Interviewer: The target is a bacterial thioesterase-like protein: MTPYTAVPLEPHQETALPEWVDYNGHMNVAYYVMVFDHGTDKLLDHIGLGKDYREQTGQTLFVVESHVTYEYEVRAGDGLRVTSLILGHDDKRLHVFHHMLRTENDVLAATNELMFVHVDLAARRSATFPQQAVRRIEALTKAQSALPRPPQAGRAIGLKTKGSVVP

The starting minibinder is: MALSPDDRLFAEYEEKQRRLYRRDERKMRRARREFRRNGGDSGEAFRRYRREHDRIQDEYKREERRLRIELDREEERRENQ

Structure prediction before any mutation:
Amino acid sequence: MTPYTAVPLEPHQETALPEWVDYNGHMNVAYYVMVFDHGTDKLLDHIGLGKDYREQTGQTLFVVESHVTYEYEVRAGDGLRVTSLILGHDDKRLHVFHHMLRTENDVLAATNELMFVHVDLAARRSATFPQQAVRRIEALTKAQSALPRPPQAGRAIGLKTKGSVVP
Amino acid sequence: MALSPDDRLFAEYEEKQRRLYRRDERKMRRARREFRRNGGDSGEAFRRYRREHDRIQDEYKREERRLRIELDREEERRENQ
């Protein structure tokens, strides 16, 4: 078992469909984002902040920032797993990191770092998380405390300058 | 005290989730193998695979939601005791 398999939230899994690939047989970047969004849905359902919560309360999470890295190609028929780490939270915000792995060999295909804000849709304002969601967020965070920090977390897009490499 | 009653309840839910995930993973793996065996990109093979994939995913979502509803109800019962 990998460390992510031992984490309480089981991965979202999906298979890359033939319609998701281009003429080279490689998955289009938009479908990477869609598969990550499905992984987000699974995480939100797990902590009680998913679709049923929105329908019952009029409150939900909005993505306010997203950063994606594309590490390896995905082809039609490839199995995909999305694992989810909670990097942190405060009373209104949730910081999440997803890894997308190919199921056959656990090769990293992509990463997605996200910031969410909890909002009241009718008021169009941020809102404090309900206590039950906080307990579930904290339970996941505690269970994940031994997992390695993703090296892509917090990286900015940029070019390396000349002379920045140290031998 | 190692775990609170709510922690134990949530851990139980997570174990049921793991069992459901493993069943779903086996079904998806079989569907992928059948798709590859059938050539993978003909119109008929593609449509058959898409239907099977969607059926497996919808079943997982329904059963996973059932587990979440059960957890919520049990948490409510404990708060009212």
């Amino acid at each position: 078992m990998t460390p992510y398999t031992a984490v309480p939230l089981e991965p979202h899994q999906e298979t890359a469909l033939p319609e998701w690939v281009d003429y080279n047989g490689h998955m289009n970047v938009a479908y990477y984002v869609m598969v990550f969004d499905h992984g987000t849905d699974k995480l939100l359902d797990h902590i009680g902040l998913g679709k049923d919560y929105r329908e019952q309360t009029g409150q939900t999470l909005f993505v306010v920032e997203s950063h994606v890295t594309y590490e390896y190609e995905v082809r039609a028929g490839d199995g995909l797993r999305v694992t989810s780490l909670i990097l942190g939270h405060d009373d209104k915000r949730l910081h999440v990191f997803h890894h997308m792995l190919r199921t056959e060999n656990d090769v990293l295909a992509a990463t997605n770092e996200l910031m969410f804000v909890h909002v009241d849709l009718a008021a169009r304002r941020s809102a404090t998380f309900p206590q039950q969601a906080v307990r579930r967020i904290e339970a996941l965070t505690k269970a994940q405390s031994a997992l390695p920090r993703p090296p892509q977390a917090g990286r900015a897009i940029g070019l390396k300058t000349k002379g920045s490499v140290v031998p | 005290m190692a775990l609170s009653p709510d922690d134990r309840l949530f851990a139980e839910y997570e174990e049921k989730q793991r069992r459901l995930y493993r069943r779903d993973e086996r079904k998806m793996r079989r569907a992928r193998r059948e798709f590859r065996r059938n050539g993978g990109d003909s119109g008929e093979a593609f449509r058959r695979y898409r239907r099977e994939h969607d059926r497996i995913q919808d079943e997982y979502k329904r059963e996973e939601r059932r587990l979440r509803i059960e957890l919520d109800r049990e948490e409510e019962r404990r708060e009212n005791q």

Designer: All structures and outcomes here are computed predictions, untested by experiment.

Interviewer: If the starting binder acquires E25F+Y49K, which way does binding move?

Designer: Sharply downward, the prediction says. Binder Y49 hydrogen-bonds to target T15 and rests against L17 and P18, while binder E25 touches target Q13. Lysine may suit that largely nonpolar patch poorly, but the variant cannot be placed reliably, and neither change can be blamed alone.

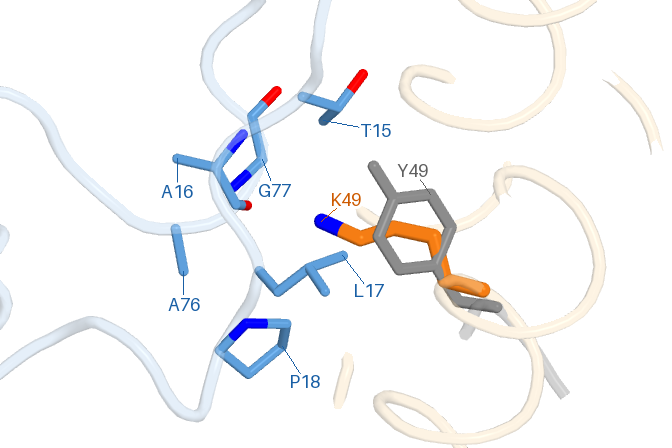
Y49K laid onto the earlier pose, with the old side chain gray, the new one orange, and target residues including T15, L17 and P18 blue. These views use one predicted model apiece and draw its polar contacts as dashes; the text counts only contacts that most of the models share.

Interviewer: Is Q17D+D24Q a gain, a loss or neutral?

Designer: A predicted gain, and it becomes the running best. Binder position 17 trades a hydrogen bond to target H46 for a salt bridge with K42. The binder's longer Q24 keeps the hydrogen bond to target Q13 and also lies against it. Either change could be responsible.

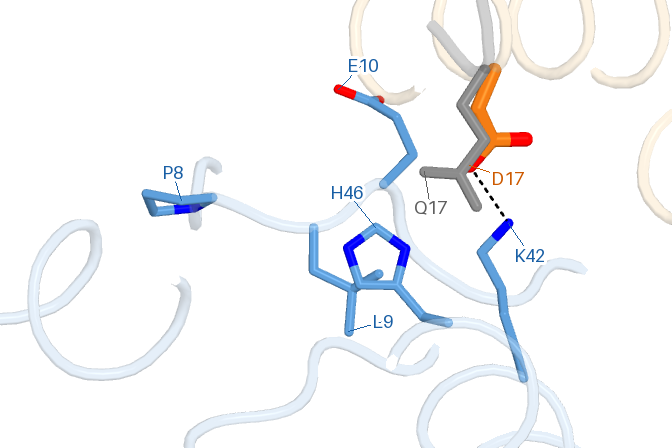
Q17D beside target E10, K42 and H46.

Interviewer: What is your best estimate for binder F46H: stronger, weaker or unchanged?

Designer: Stronger, by this estimate, so it stays. Phenylalanine touches target P18 and E19; histidine touches only P18. A more polar ring may suit this spot, but the contacts don't clearly explain the improvement.

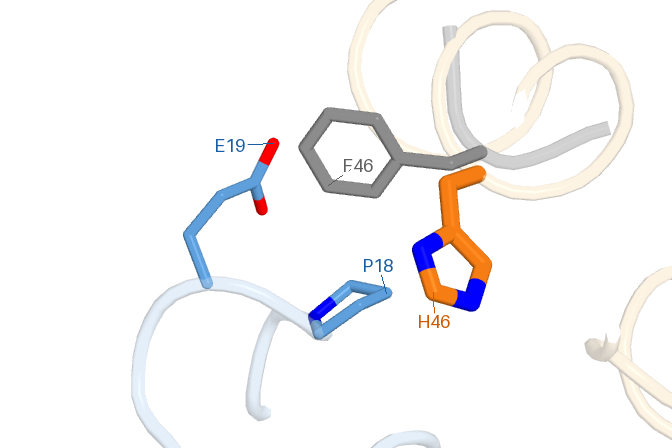
F46H beside target P18 and E19.

Interviewer: Does Y60R+R65M make a better binder?

Designer: No, a far worse one in the prediction. Binder Y60 hydrogen-bonds to target K42, whereas arginine puts positive charge beside that lysine. Binder M65, being neutral, loses the salt bridge to target D52. Both plausibly spoil the charge matching.

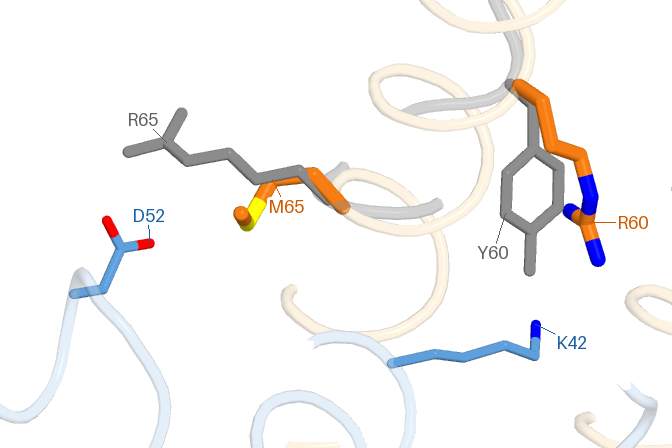
Y60R+R65M with target K42 and D52.

Interviewer: Would R68Y+D72Y be preferred over the running best?

Designer: No, the running best is expected to bind far better. Binder R68 forms salt bridges with target D45 and D52, as binder D72 does with target R136. Tyrosines cannot supply those charges, which may be why no dependable binding arrangement emerges.

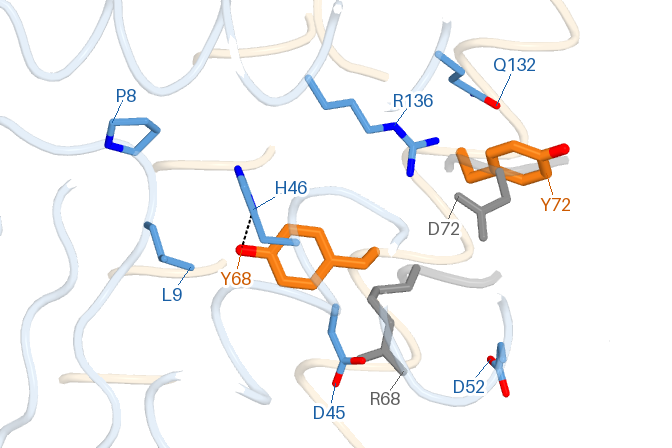
R68Y+D72Y with target D45, D52 and R136.

Interviewer: Assess whether Q57R damages binding.

Designer: It does; predicted binding suffers badly. Binder Q57 hydrogen-bonds to the backbone of target Q13, while arginine finds no lasting partner. As this change comes alone, it suggests that glutamine's size and neutral amide fit the site.

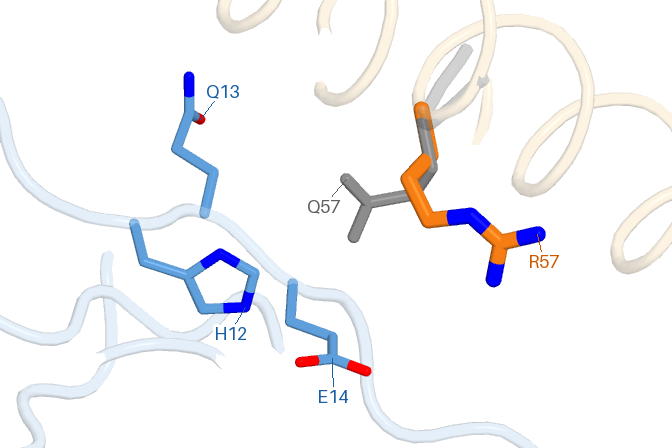
Q57R near target H12, Q13 and E14.

Interviewer: Suppose the running best acquires Y49H+H53N. Where does binding go?

Designer: Upward, as modelled, and both are carried forward. Binder H49 only grazes the patch that tyrosine covers, while binder N53 still hydrogen-bonds to target T15 and touches L17. Binder M28 now meets target Q13, E14 and T15, so the smaller side chains may let the helices settle differently.

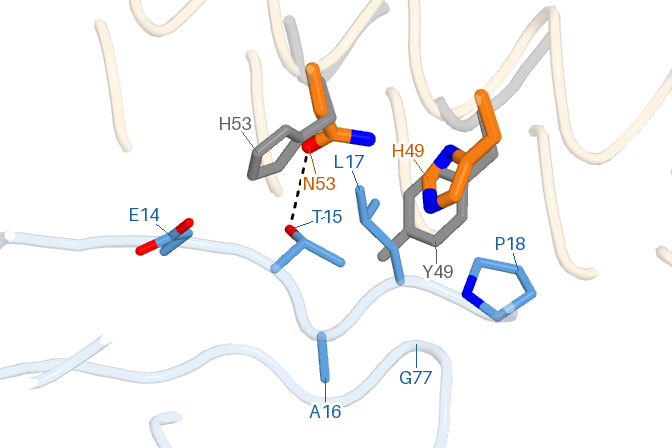
Y49H+H53N with target T15, L17 and P18.

Interviewer: How would you label Y60M: gain, loss or neutral?

Designer: A predicted loss. The tyrosine both leans on target K42 and hydrogen-bonds to it; methionine maintains neither contact. Binder E64 picks up a salt bridge to that lysine, apparently without making up the difference.

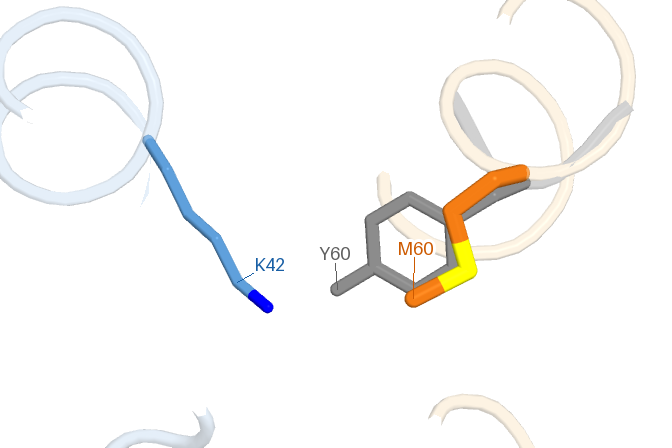
Y60M beside target K42.

Interviewer: Does R50K+D72Y strengthen, weaken or preserve binding?

Designer: Roughly preserves it, by this estimate, so the running best stands. Binder K50 still touches target L17, but the salt bridges to target E19 and R136 go. Binder Y72 instead lies against target G48 and R136 and hydrogen-bonds to the backbone of D45, H46 and G48, perhaps compensating. D72Y is thus tolerable here, which casts suspicion on R68Y in the earlier round.

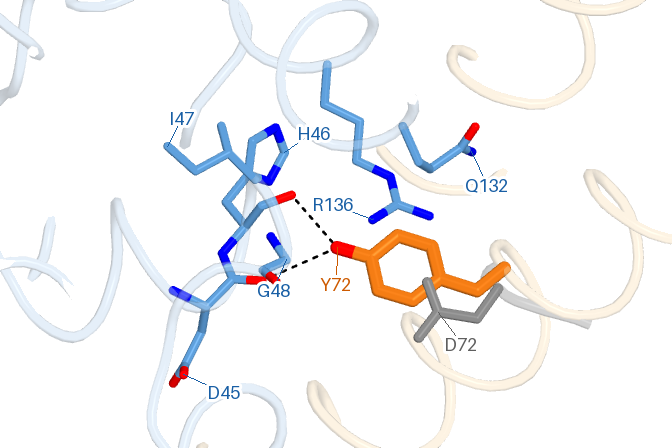
D72Y with target D45, H46, G48 and R136.

Interviewer: Is the binder better with F10L+Q24R?

Designer: No, it is predicted to be much worse. Binder F10 sits against target R136 and A139, which the smaller leucine scarcely reaches. Binder R24 still touches target Q13 but loses the hydrogen bond. This round cannot separate the two effects.

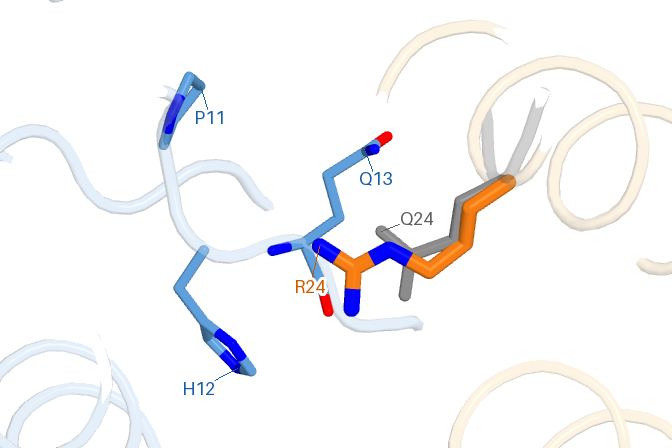
Q24R near target P11, H12 and Q13.

Interviewer: Would E14F+H49L be preferred for engaging the target?

Designer: Yes, it is computed to bind better and becomes the running best. Both old side chains make only glancing contact. Binder F14 now nestles against target P8, L9, H46 and L140, and binder L49 against target T15, L17 and P18. The likely benefit is hydrophobic side chains covering largely nonpolar surfaces.

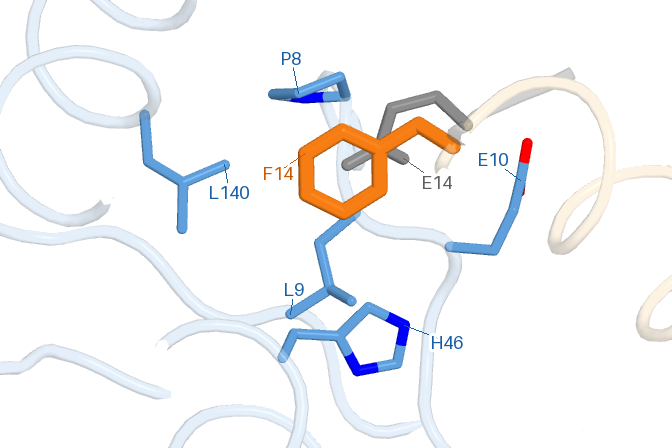
E14F with target P8, L9, H46 and L140.

Interviewer: Does R32P+E75M do binding any harm?

Designer: It does; modelled binding weakens. Binder R32 hydrogen-bonds to target T15 and touches G79; proline loses both interactions and may distort the helix. Binder M75 stays against target Q132 and R136, but without glutamate's hydrogen bond and salt bridge.

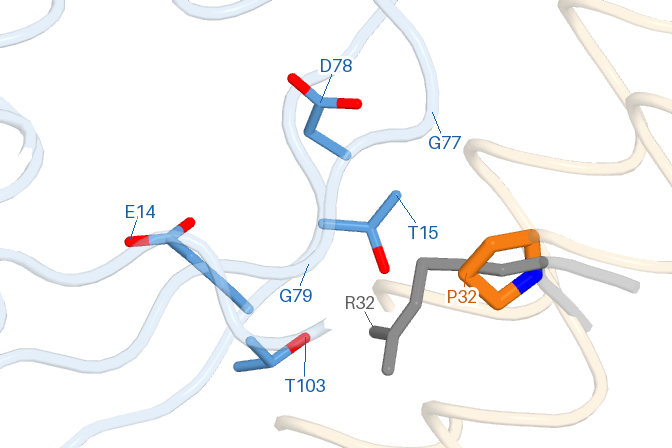
R32P near target T15, G77 and G79.

Interviewer: With D17S+E75K, which direction would binding take?

Designer: Steeply downward, by prediction. In the running best, binder D17 hydrogen-bonds to target H46, and binder E75 engages target Q132 and R136. Neither replacement holds a contact, and the binder sits differently. Serine may be too short, and target R136 may repel the lysine.

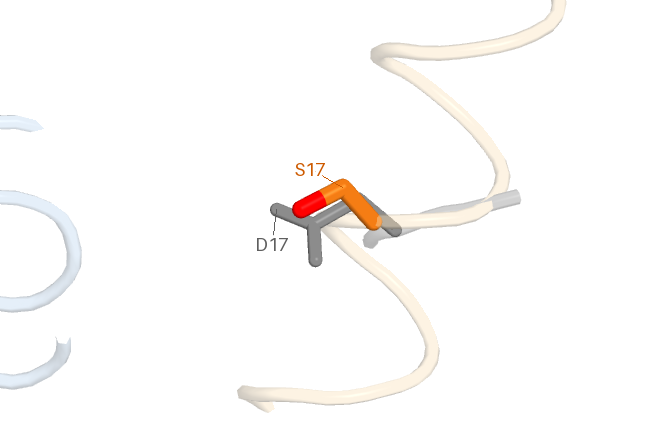
D17S, with the old binder laid onto the new pose and no target residue within drawing range.

Interviewer: Gain, loss or neutral for F14E+L49Y?

Designer: A large predicted loss. Both positions return to their starting residues. Binder E14 merely brushes the patch that phenylalanine covers. Binder Y49 gives up target L17 but still meets T15 and P18 and hydrogen-bonds to the G77 backbone. Losing the phenylalanine looks costlier, though that is an inference.

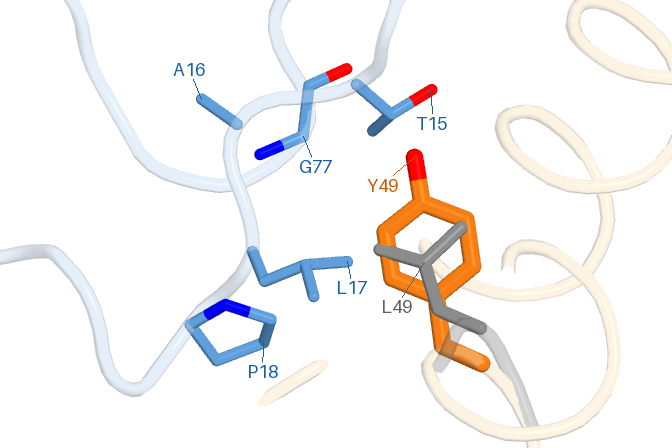
L49Y with target T15, L17, P18 and G77.

Interviewer: Your best estimate: does Y13D+D17E strengthen, weaken or preserve binding?

Designer: Weakens it, by this estimate. Binder Y13 and D17 both touch and hydrogen-bond to target H46. Binder D13 has no stable contact, and binder E17 only skims target E10. The binder's F10 and F14 also lose some packing, suggesting that this stretch of helix loosens.

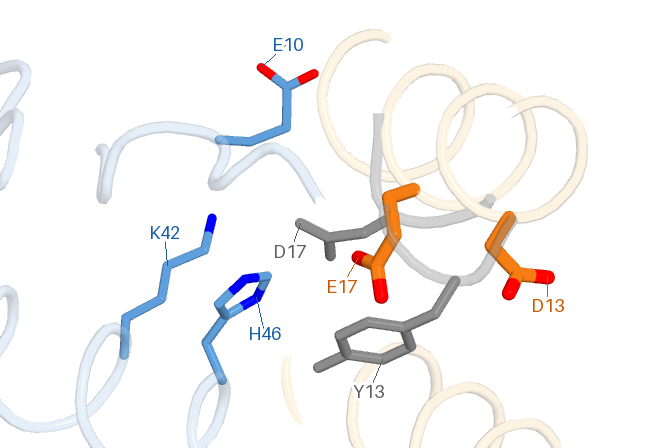
Y13D+D17E with target E10, K42 and H46.

Interviewer: Which design is best overall?

Designer: The one carrying E14F+Q17D+D24Q+F46H+Y49L+H53N: MALSPDDRLFAEYFEKDRRLYRRQERKMRRARREFRRNGGDSGEAHRRLRRENDRIQDEYKREERRLRIELDREEERRENQ

It is predicted to bind far better than the start, with a confidently modelled interface.

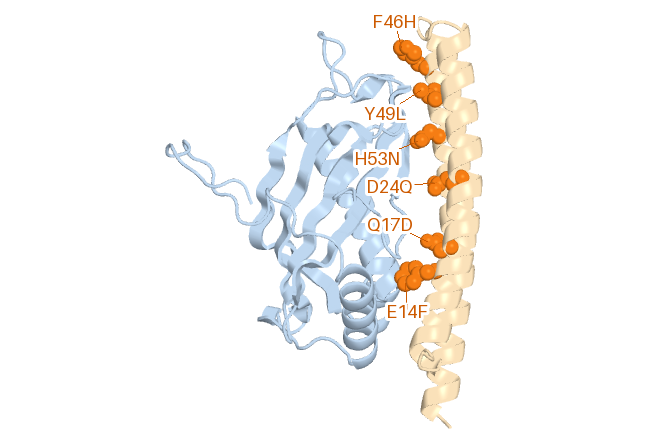
The final complex, with the target pale blue, the binder pale orange and side chains that differ from the start as orange spheres.

Interviewer: What does this target want from a binder?

Designer: The predictions favor hydrophobic cover at separate patches: binder F10 and F14 around target P8, L9, A139 and L140, and binder L49 over target L17 and P18. Near that leucine, they favor the binder's polar H46 and N53.

They also favor hydrogen-bonding side chains of suitable reach: binder Y13 and D17 for target H46, binder Q24 and Q57 for target Q13, binder R32 for target T15, and binder Y60 for target K42. Charges are best matched, with binder R65 and R68 facing the target's acidic D45 and D52 patch, and binder E75 facing target R136.

They disfavor arginine at binder position 57 and methionine at 60, each seen alone. Paired changes argue less directly against charge on the nonpolar patches, positive residues beside target K42 or R136, removing the binder's arginines at 65 and 68, and proline within a contacting helix.